The target is the phosphate ABC transporter substrate-binding protein from Vibrionaceae.

Target sequence: MKTTIRQSIRYVTNTCCIVGLALFASYSAASWSTEPYISEDYVIFTLDAHFSELNKSKARKLFRGKTKRLDGNKFELADWPKNSLVREDFYQALLGKNLAQMNAYWAALSFSGKARPPKELKGDNINALLTWMAAEPNRIGYAPLTKVPTDATVLFRLEVGNQ

Starting minibinder sequence: DDEDESDGSGSGSGEEELENREDLEFLKIILYYMAKMKGLSDERAEKLAEKLEAWMDEEIKAHGKATDNLFFAYMQRLVAEEAAQ

Predicted starting complex, target first:
């Protein structure tokens, strides 16, 4: 179930005095907000200290399969399982794409041999990701910031409300 | 190559233009795959990519961006029509 079930509340209010009838308009002037794609910050990160930070353009390029090496090193990317909310939220925030779009895209790149799809994790949890990343150097993943080890190297940060 | 952002000397938002070009490239890659799965040649698949680009340019001009809901349906239609020739 999505924890981001928020209604976009959009009100048009008139400040005109209305005798005896207009109680529904009093709600709208108090607040309005744009609902973010993610409810918490996400990061692209590695357990290795030798990778440099990415700007937004390079982070998007990485997850479009357009990067062959980072800082002179080959690397492997992880993806969370196909039905994972983490995967859905990440691609929506970084690339503005839903899971069907990204699945078709990676299939197309794999078919043409232009890029290898990220390694799909066997579990929908942070321990599955960290175990996979720790098994070899140069493995890169993404997760909510609060789940990432404090000594991990953060390559790029997707801030809530700034997508 | 890290220098993919060097093209837009024009006016307007460089970030929006970059994202529109990324979206077009994204869709062209998927369209090419769909065409090849139906057995189309590289030349015919490229022709469809040109039609998609023209269609997307018109949608962006008309509405500011093309709607995601219609992309796969339109691409499936383009491929089916070409395959029937």
């Amino acid at each position: 179930m999505k924890t981001t079930i928020r209604q976009s509340i959009r009100y048009v209010t008139n400040t005109c005095c209305i005798v005896g009838l207009a109680l529904f308009a009093s709600y709208s002037a108090a607040s309005w907000s744009t609902e973010p794609y993610i409810s918490e910050d996400y990061v692209i990160f590695t357990l290795d200290a030798h990778f440099s930070e990415l700007n937004k353009s390079k982070a998007r390029k990485l997850f479009r399969g357009k990067t062959k090496r980072l800082d002179g090193n080959k690397f492997e990317l992880a993806d969370w399982p196909k039905n994972s909310l983490v995967r859905e939220d990440f691609y929506q925030a970084l690339l503005g794409k839903n899971l069907a779009q990204m699945n078709a895209y990676w299939a197309a790149l794999s078919f043409s041999g232009k890029a290898r799809p990220p390694k799909e994790l066997k579990g929908d949890n942070i321990n599955a990701l960290l175990t996979w990343m720790a098994a070899e150097p140069n493995r890169i993943g993404y997760a909510p910031l609060t789940k990432v080890p404090t000594d991990a190297t953060v390559l790029f940060r997707l801030e809530v409300g700034n997508q | 190559d890290d220098e993919d952002e060097s093209d837009g000397s024009g006016s307007g938002s460089g970030e929006e233009e970059l994202e529109n070009r990324e979206d077009l490239e994204f869709l062209k890659i998927i369209l090419y795959y769909m065409a090849k799965m139906k057995g189309l040649s590289d030349e015919r698949a490229e022709k469809l990519a040109e039609k998609l680009e023209a269609w997307m340019d018109e949608e962006i001009k008309a509405h500011g961006k093309a709607t995601d809901n219609l992309f796969f349906a339109y691409m499936q239609r383009l491929v089916a029509e070409e395959a029937a020739q």

Nothing here rests on binding measurements; every structure and outcome is a prediction.

Variant with tyrosine in place of binder Glu19 and isoleucine in place of Phe26: predicted binding is far looser than for the parent, the best design so far. Position 19 gives up a salt bridge to target Lys56 and only grazes Arg64. Phe26 lies against target Lys97, Gln101, Met102 and Tyr105, whereas isoleucine meets Ala108, Leu109 and Lys114 in a different pose. Either loss could be responsible.

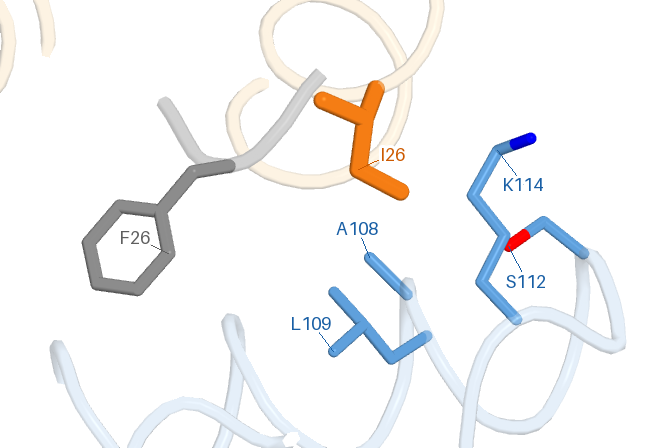
Isoleucine (orange) in place of Phe26 (gray) near target Ala108, Leu109, Ser112 and Lys114 (blue), with the parent laid onto the new pose. The close-ups each come from a single predicted structure, whose polar contacts are dashed; a bond that most other predictions lack is treated as absent in the text.

With aspartate in place of Thr67, the binder is expected to hold the target about as tightly as the parent. Neither side chain makes lasting contact from this loop, which probably explains why the added charge matters little. The parent stays.

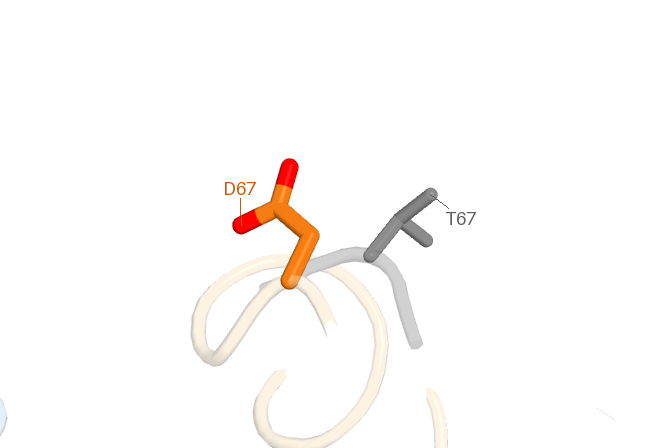
Aspartate in place of Thr67, with no target residue close enough to draw.

Consider glycine in place of Asp4 and asparagine in place of Glu22, which together leave predicted binding about the same. Loop position 4 loses its salt bridge to target Lys61. Position 22 loses its bridges to target Arg60 and Arg64, but asparagine still rests against Arg64. Binder Glu19 now pairs with that freed Arg60, which may compensate. Neither change is kept.

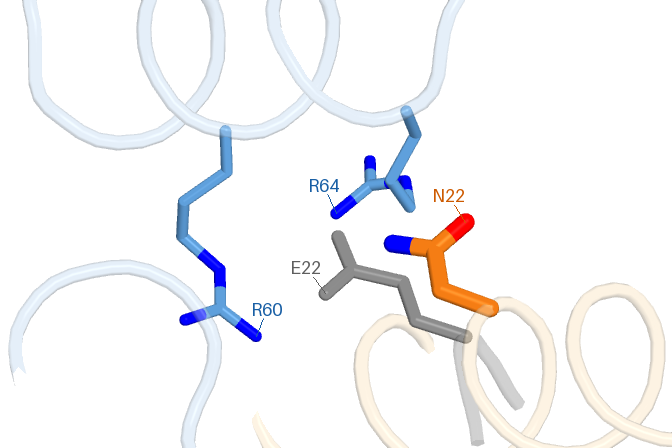
Asparagine in place of Glu22, beside target Arg60 and Arg64.

Variant with aspartate in place of Glu25 and leucine in place of Phe26: modelled binding is much looser. The shorter acid no longer pairs with target Arg64 and Lys66, and the binder docks differently, with leucine against target Ala108 and Leu109. Like isoleucine, leucine may be a poor substitute for the flat ring, although both variants also sacrifice charge pairing.

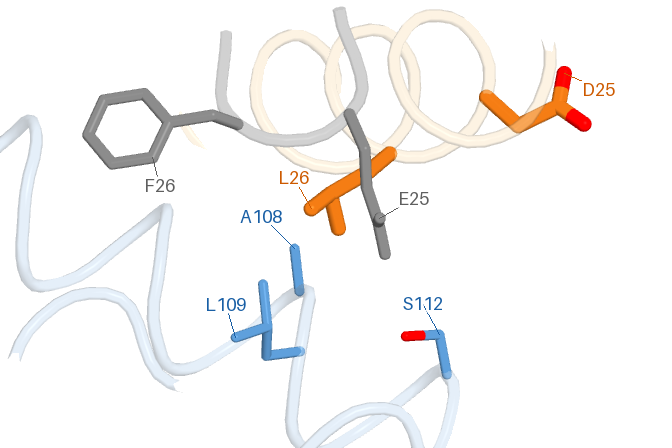
Leucine in place of Phe26 and aspartate in place of Glu25, with target Ala108, Leu109 and Ser112 and the parent laid onto the new pose.

With serine in place of Ile30, the binder is predicted to hold far less tightly. Ile30, in the first helix, sits against target Ala104 and Tyr105, and without it the binder cannot be placed reliably. A small polar side chain probably leaves this nonpolar patch uncovered.

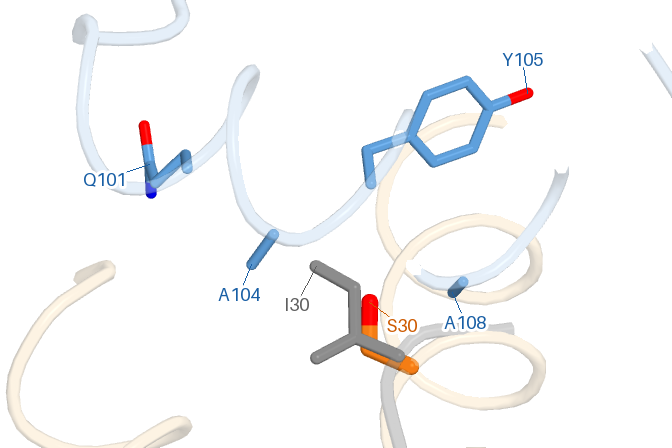
Serine in place of Ile30, laid onto the parent's pose near target Gln101, Ala104, Tyr105 and Ala108.

Consider asparagine in place of Asp68, which tends to leave computed binding alone. The aspartate, in the third helix, only brushes target Gly96 and Gln101, and the amide adds an equally faint touch on Lys97. The charge seems to count for little at such a loose contact, and the parent is unchanged.

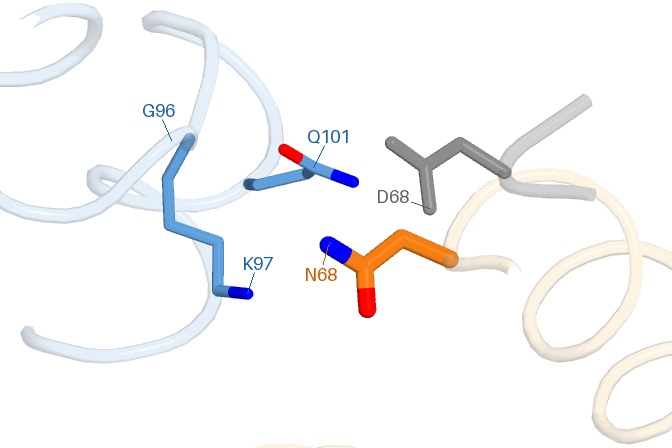
Asparagine in place of Asp68, near target Gly96, Lys97 and Gln101.

Variant with alanine in place of Asp68: predicted binding is on par with the parent. The pose shifts, and the methyl group settles against target Lys97, replacing the glancing contacts with Gly96 and Gln101. This parent apparently needs no polar group here, and the change is not retained.

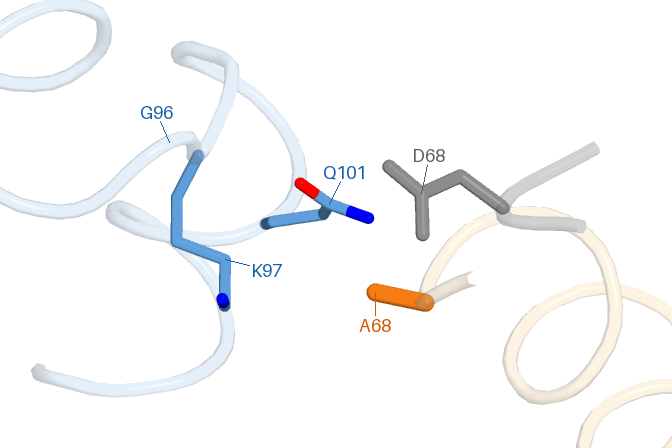
Alanine in place of Asp68, near target Gly96, Lys97 and Gln101.

With tyrosine in place of Phe26 and methionine in place of Phe72, the binder is expected to bind far less tightly. In the parent, Phe26 nestles among target Lys97, Gln101, Met102 and Tyr105, while binder Phe72 meets the same Gln101 from the third helix. The variant has no dependable pose. There may be no room for tyrosine's hydroxyl, but losing the ring at 72 could also contribute.

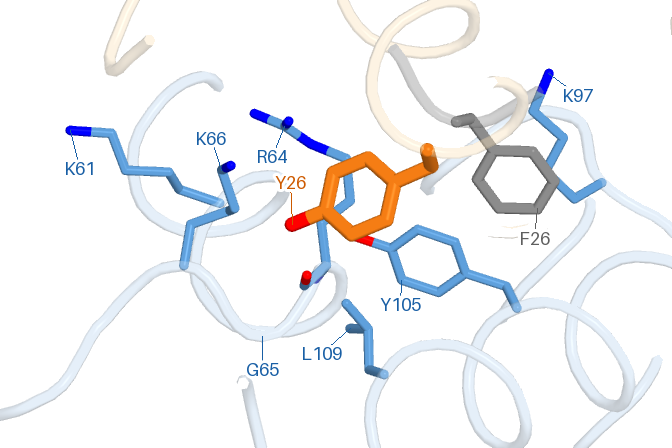
Tyrosine in place of Phe26, laid onto the parent's pose, with target residues including Arg64, Lys97, Tyr105 and Leu109.

Consider tyrosine in place of Glu22, which greatly worsens predicted binding. The ring still leans on target Arg64, but the salt bridges to Arg60 and Arg64 disappear, the pose moves, and binder Met37 leaves target Phe111. Since the variant carrying asparagine here holds up, bulk is a likelier cause than lost charge alone.

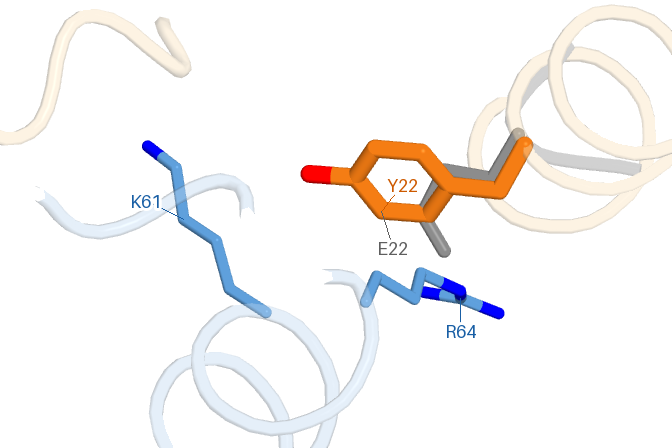
Tyrosine in place of Glu22 near target Lys61 and Arg64, with the parent laid onto the new pose.

Variant with phenylalanine in place of Leu27 and asparagine in place of Asp68: predicted binding is far tighter. Leu27 has no stable contact, whereas the ring reaches from the first helix to target Lys97 and Gln101. Binder Asn68 now hydrogen-bonds to the backbone of target Gly96, lies against Lys97 and makes a backbone hydrogen bond with Gln101. Asparagine alone makes little difference, so the ring may both add surface and help seat it. This variant becomes the parent.

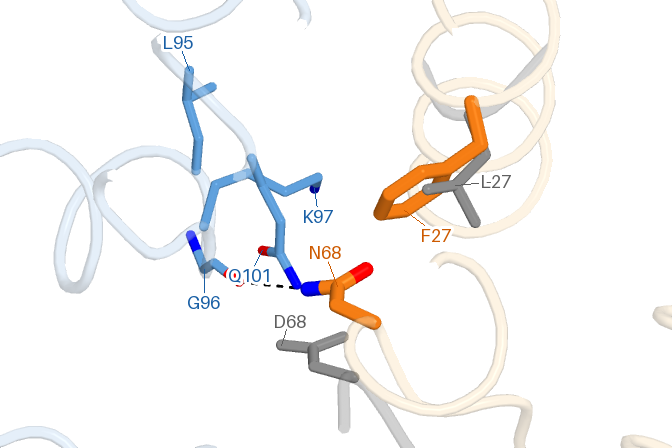
Phenylalanine in place of Leu27 and asparagine in place of Asp68 near target Leu95, Gly96, Lys97 and Gln101, with the previous parent laid onto the new pose.

With arginine in place of Ile29 and aspartate in place of Lys65, the binder is predicted to bind much less tightly. No trustworthy pose emerges. In the parent, Ile29 covers target Tyr105, Ala108 and Leu109, while the binder's loop residue Lys65 has no steady partner. A long, charged side chain on that nonpolar patch is the likelier problem, though the pairing leaves this unproven.

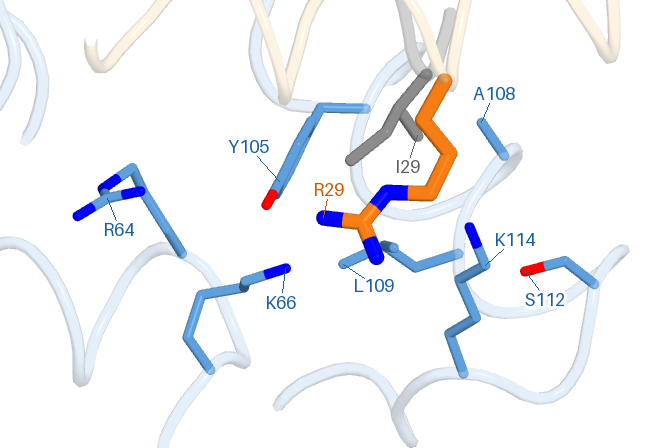
Arginine in place of Ile29, laid onto the parent's pose, with target residues including Lys66, Tyr105, Ala108 and Leu109.

Consider glutamine in place of Phe27, which worsens modelled binding. Glutamine only skims target Lys97 and Gln101. Binder Asn68 also loses its packing against target Lys97, as does binder Phe72 against target Gln101. This single change supports a role for the ring itself, apparently including steadying the third helix's contacts.

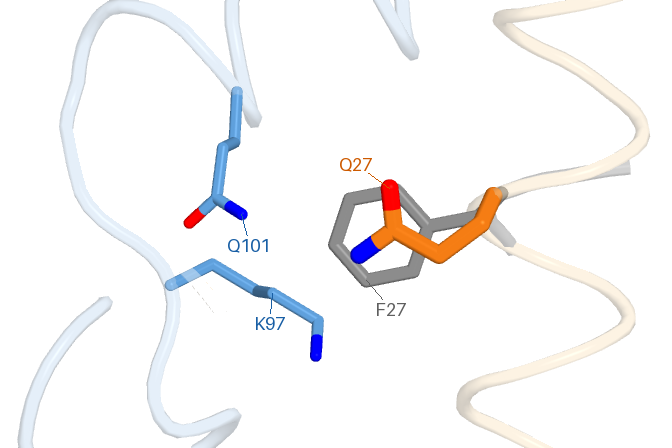
Glutamine in place of Phe27, beside target Lys97 and Gln101.

Variant with tryptophan in place of both Asp23 and His63: computed binding is far looser. The parent's Asp23 forms a salt bridge with target Lys97, while His63, in the binder's second helix, makes no regular contact. The variant's placement is uncertain. Trading that charge pair for a bulky ring plausibly does the damage, but the changes are not separated.

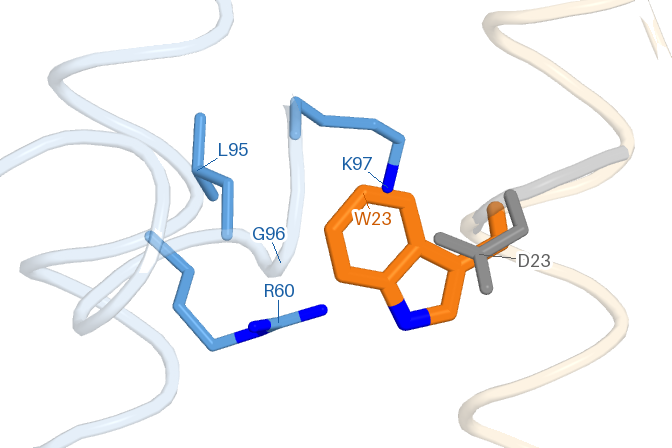
Tryptophan in place of Asp23, laid onto the parent's pose near target Arg60, Leu95, Gly96 and Lys97.

With tryptophan in place of Glu59 and valine in place of His63, the binder is expected to bind about as tightly as the parent. Neither original residue engages the target from the second helix. In a shifted pose, tryptophan finds target Ala22 and Ala25, while valine stays free. This contact outside the main site brings no evident benefit, and the parent stays.

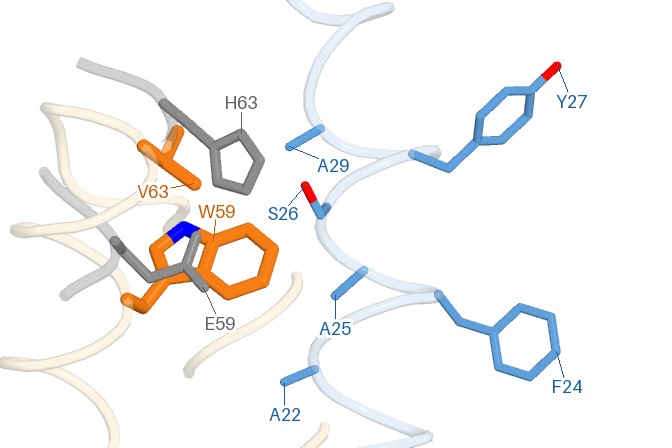
Tryptophan in place of Glu59 and valine in place of His63, with target residues including Ala22, Phe24, Ala25 and Tyr27.

Consider tryptophan in place of both Phe27 and Leu70, which weakens predicted binding. The pose shifts, and the larger ring at 27 keeps target Gln101 but loses Lys97. Binder position 70, previously unengaged in the third helix, just grazes target Ser31. Tryptophan may fit position 27 less well than phenylalanine, though the other change could share the blame.

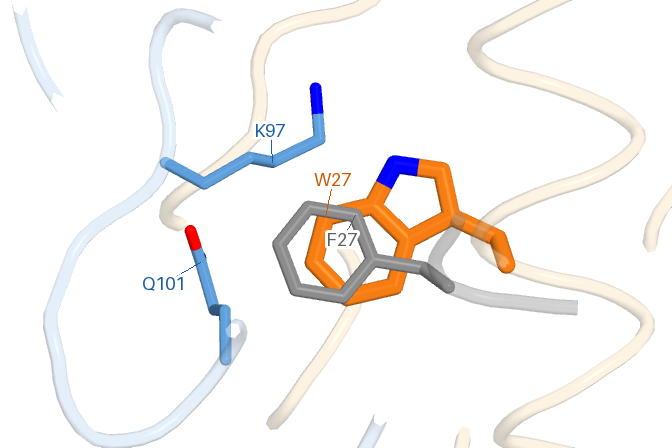
Tryptophan in place of Phe27, beside target Lys97 and Gln101.

Variant with alanine in place of Phe71: predicted binding is tighter than for the parent. Neither side chain at this third-helix position has a persistent target contact. The pose shifts, and binder Asn68 loses its backbone hydrogen bond with target Gln101, so the contacts do not explain the gain. Removing bulk may let the helices settle differently. This variant becomes the parent.

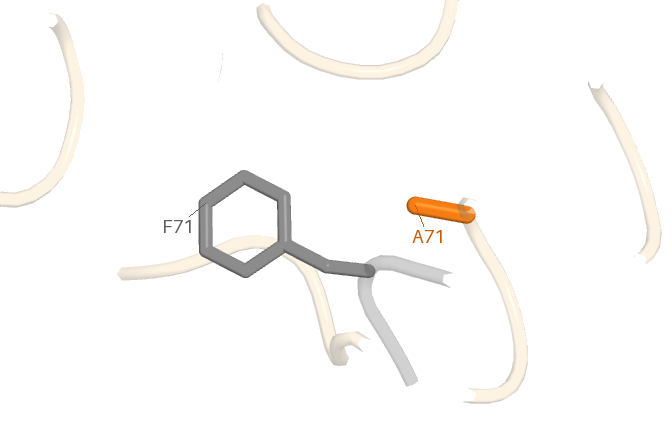
Alanine in place of Phe71, with no target residue close enough to draw.

With glutamine in place of Phe26 and aspartate in place of Thr67, the binder is predicted to hold far less tightly. In a shifted pose, glutamine hydrogen-bonds to target Lys97 and still meets Tyr105, but lacks the ring's packing against Gln101 and Met102. Binder Asp67 remains out of contact and is harmless alone in the starting design, so the lost ring is the probable cause.

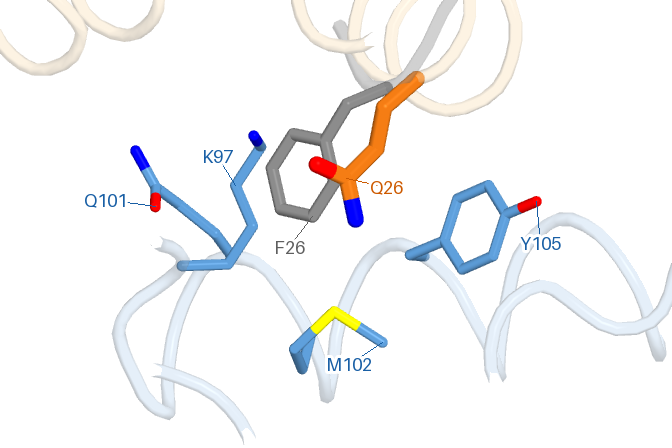
Glutamine in place of Phe26 near target Lys97, Gln101, Met102 and Tyr105, with the parent laid onto the new pose.

Consider arginine in place of Glu59 and glycine in place of Arg77, which together worsen computed binding. The pose moves, but neither position has a steady target contact before or after, so the contacts offer no explanation. Glycine may destabilize the third helix, or the charge reversal in the second may be unfavorable.

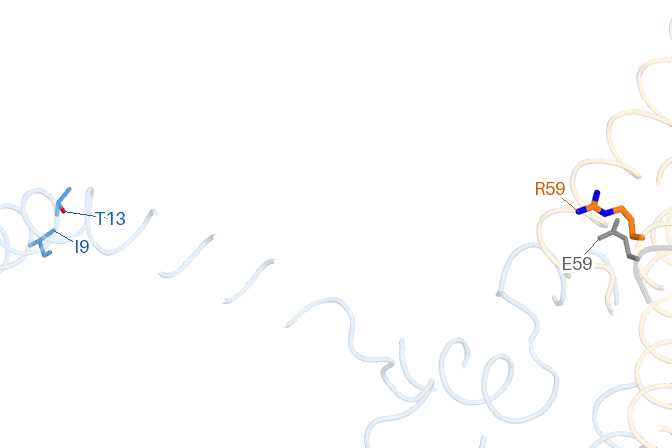
Arginine in place of Glu59, with target Ile9 and Thr13.

The best design overall carries phenylalanine in place of Leu27, asparagine in place of Asp68 and alanine in place of Phe71. It is predicted to bind far better than the start, with a confidently modelled interface.

Final sequence: DDEDESDGSGSGSGEEELENREDLEFFKIILYYMAKMKGLSDERAEKLAEKLEAWMDEEIKAHGKATNNLAFAYMQRLVAEEAAQ

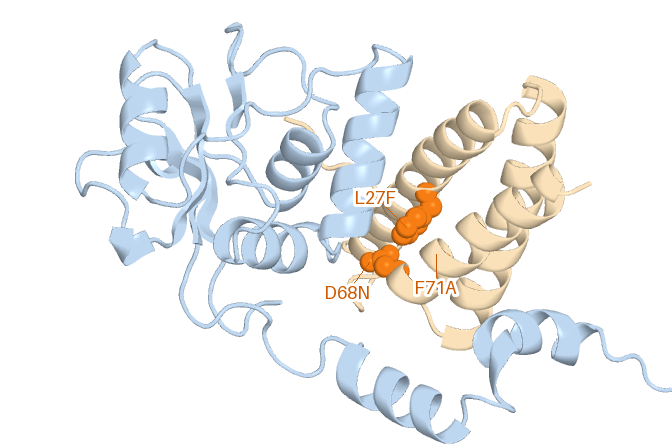
The whole final complex, with the target pale blue, the binder pale orange and the side chains that differ from the start as orange spheres.

The predictions favor a binder whose first helix lays nonpolar side chains along the target from Lys97 to Phe111. Binder positions 26 and 27 do best with phenylalanine, both against target Lys97 and Gln101, with the former also reaching Met102 and Tyr105. Isoleucines at binder 29 and 30 cover target Ala104, Tyr105 and Leu109. Binder Tyr33, Lys36 and Met37 gather around target Phe111, although no variant tests them.

Acidic side chains suit the basic edge of this site: binder Glu15 and Glu19 pair with target Lys56, Glu22 with target Arg60 and Arg64, Asp23 with target Lys97, and Glu25 with target Lys66. From the third helix, Asn68 hydrogen-bonds to target Gly96, Asn69 does so to target Asn98 and Gln101, and Phe72 rests on target Ala100, Gln101 and Ala104. Alanine is favored over phenylalanine at binder 71.

The predictions argue against polar replacements at binder 27 or 30 and a bulky ring at 22. Less directly, because the evidence comes from paired changes, they discourage replacing Phe26, putting arginine at 29, or putting tryptophan at 23 or 27.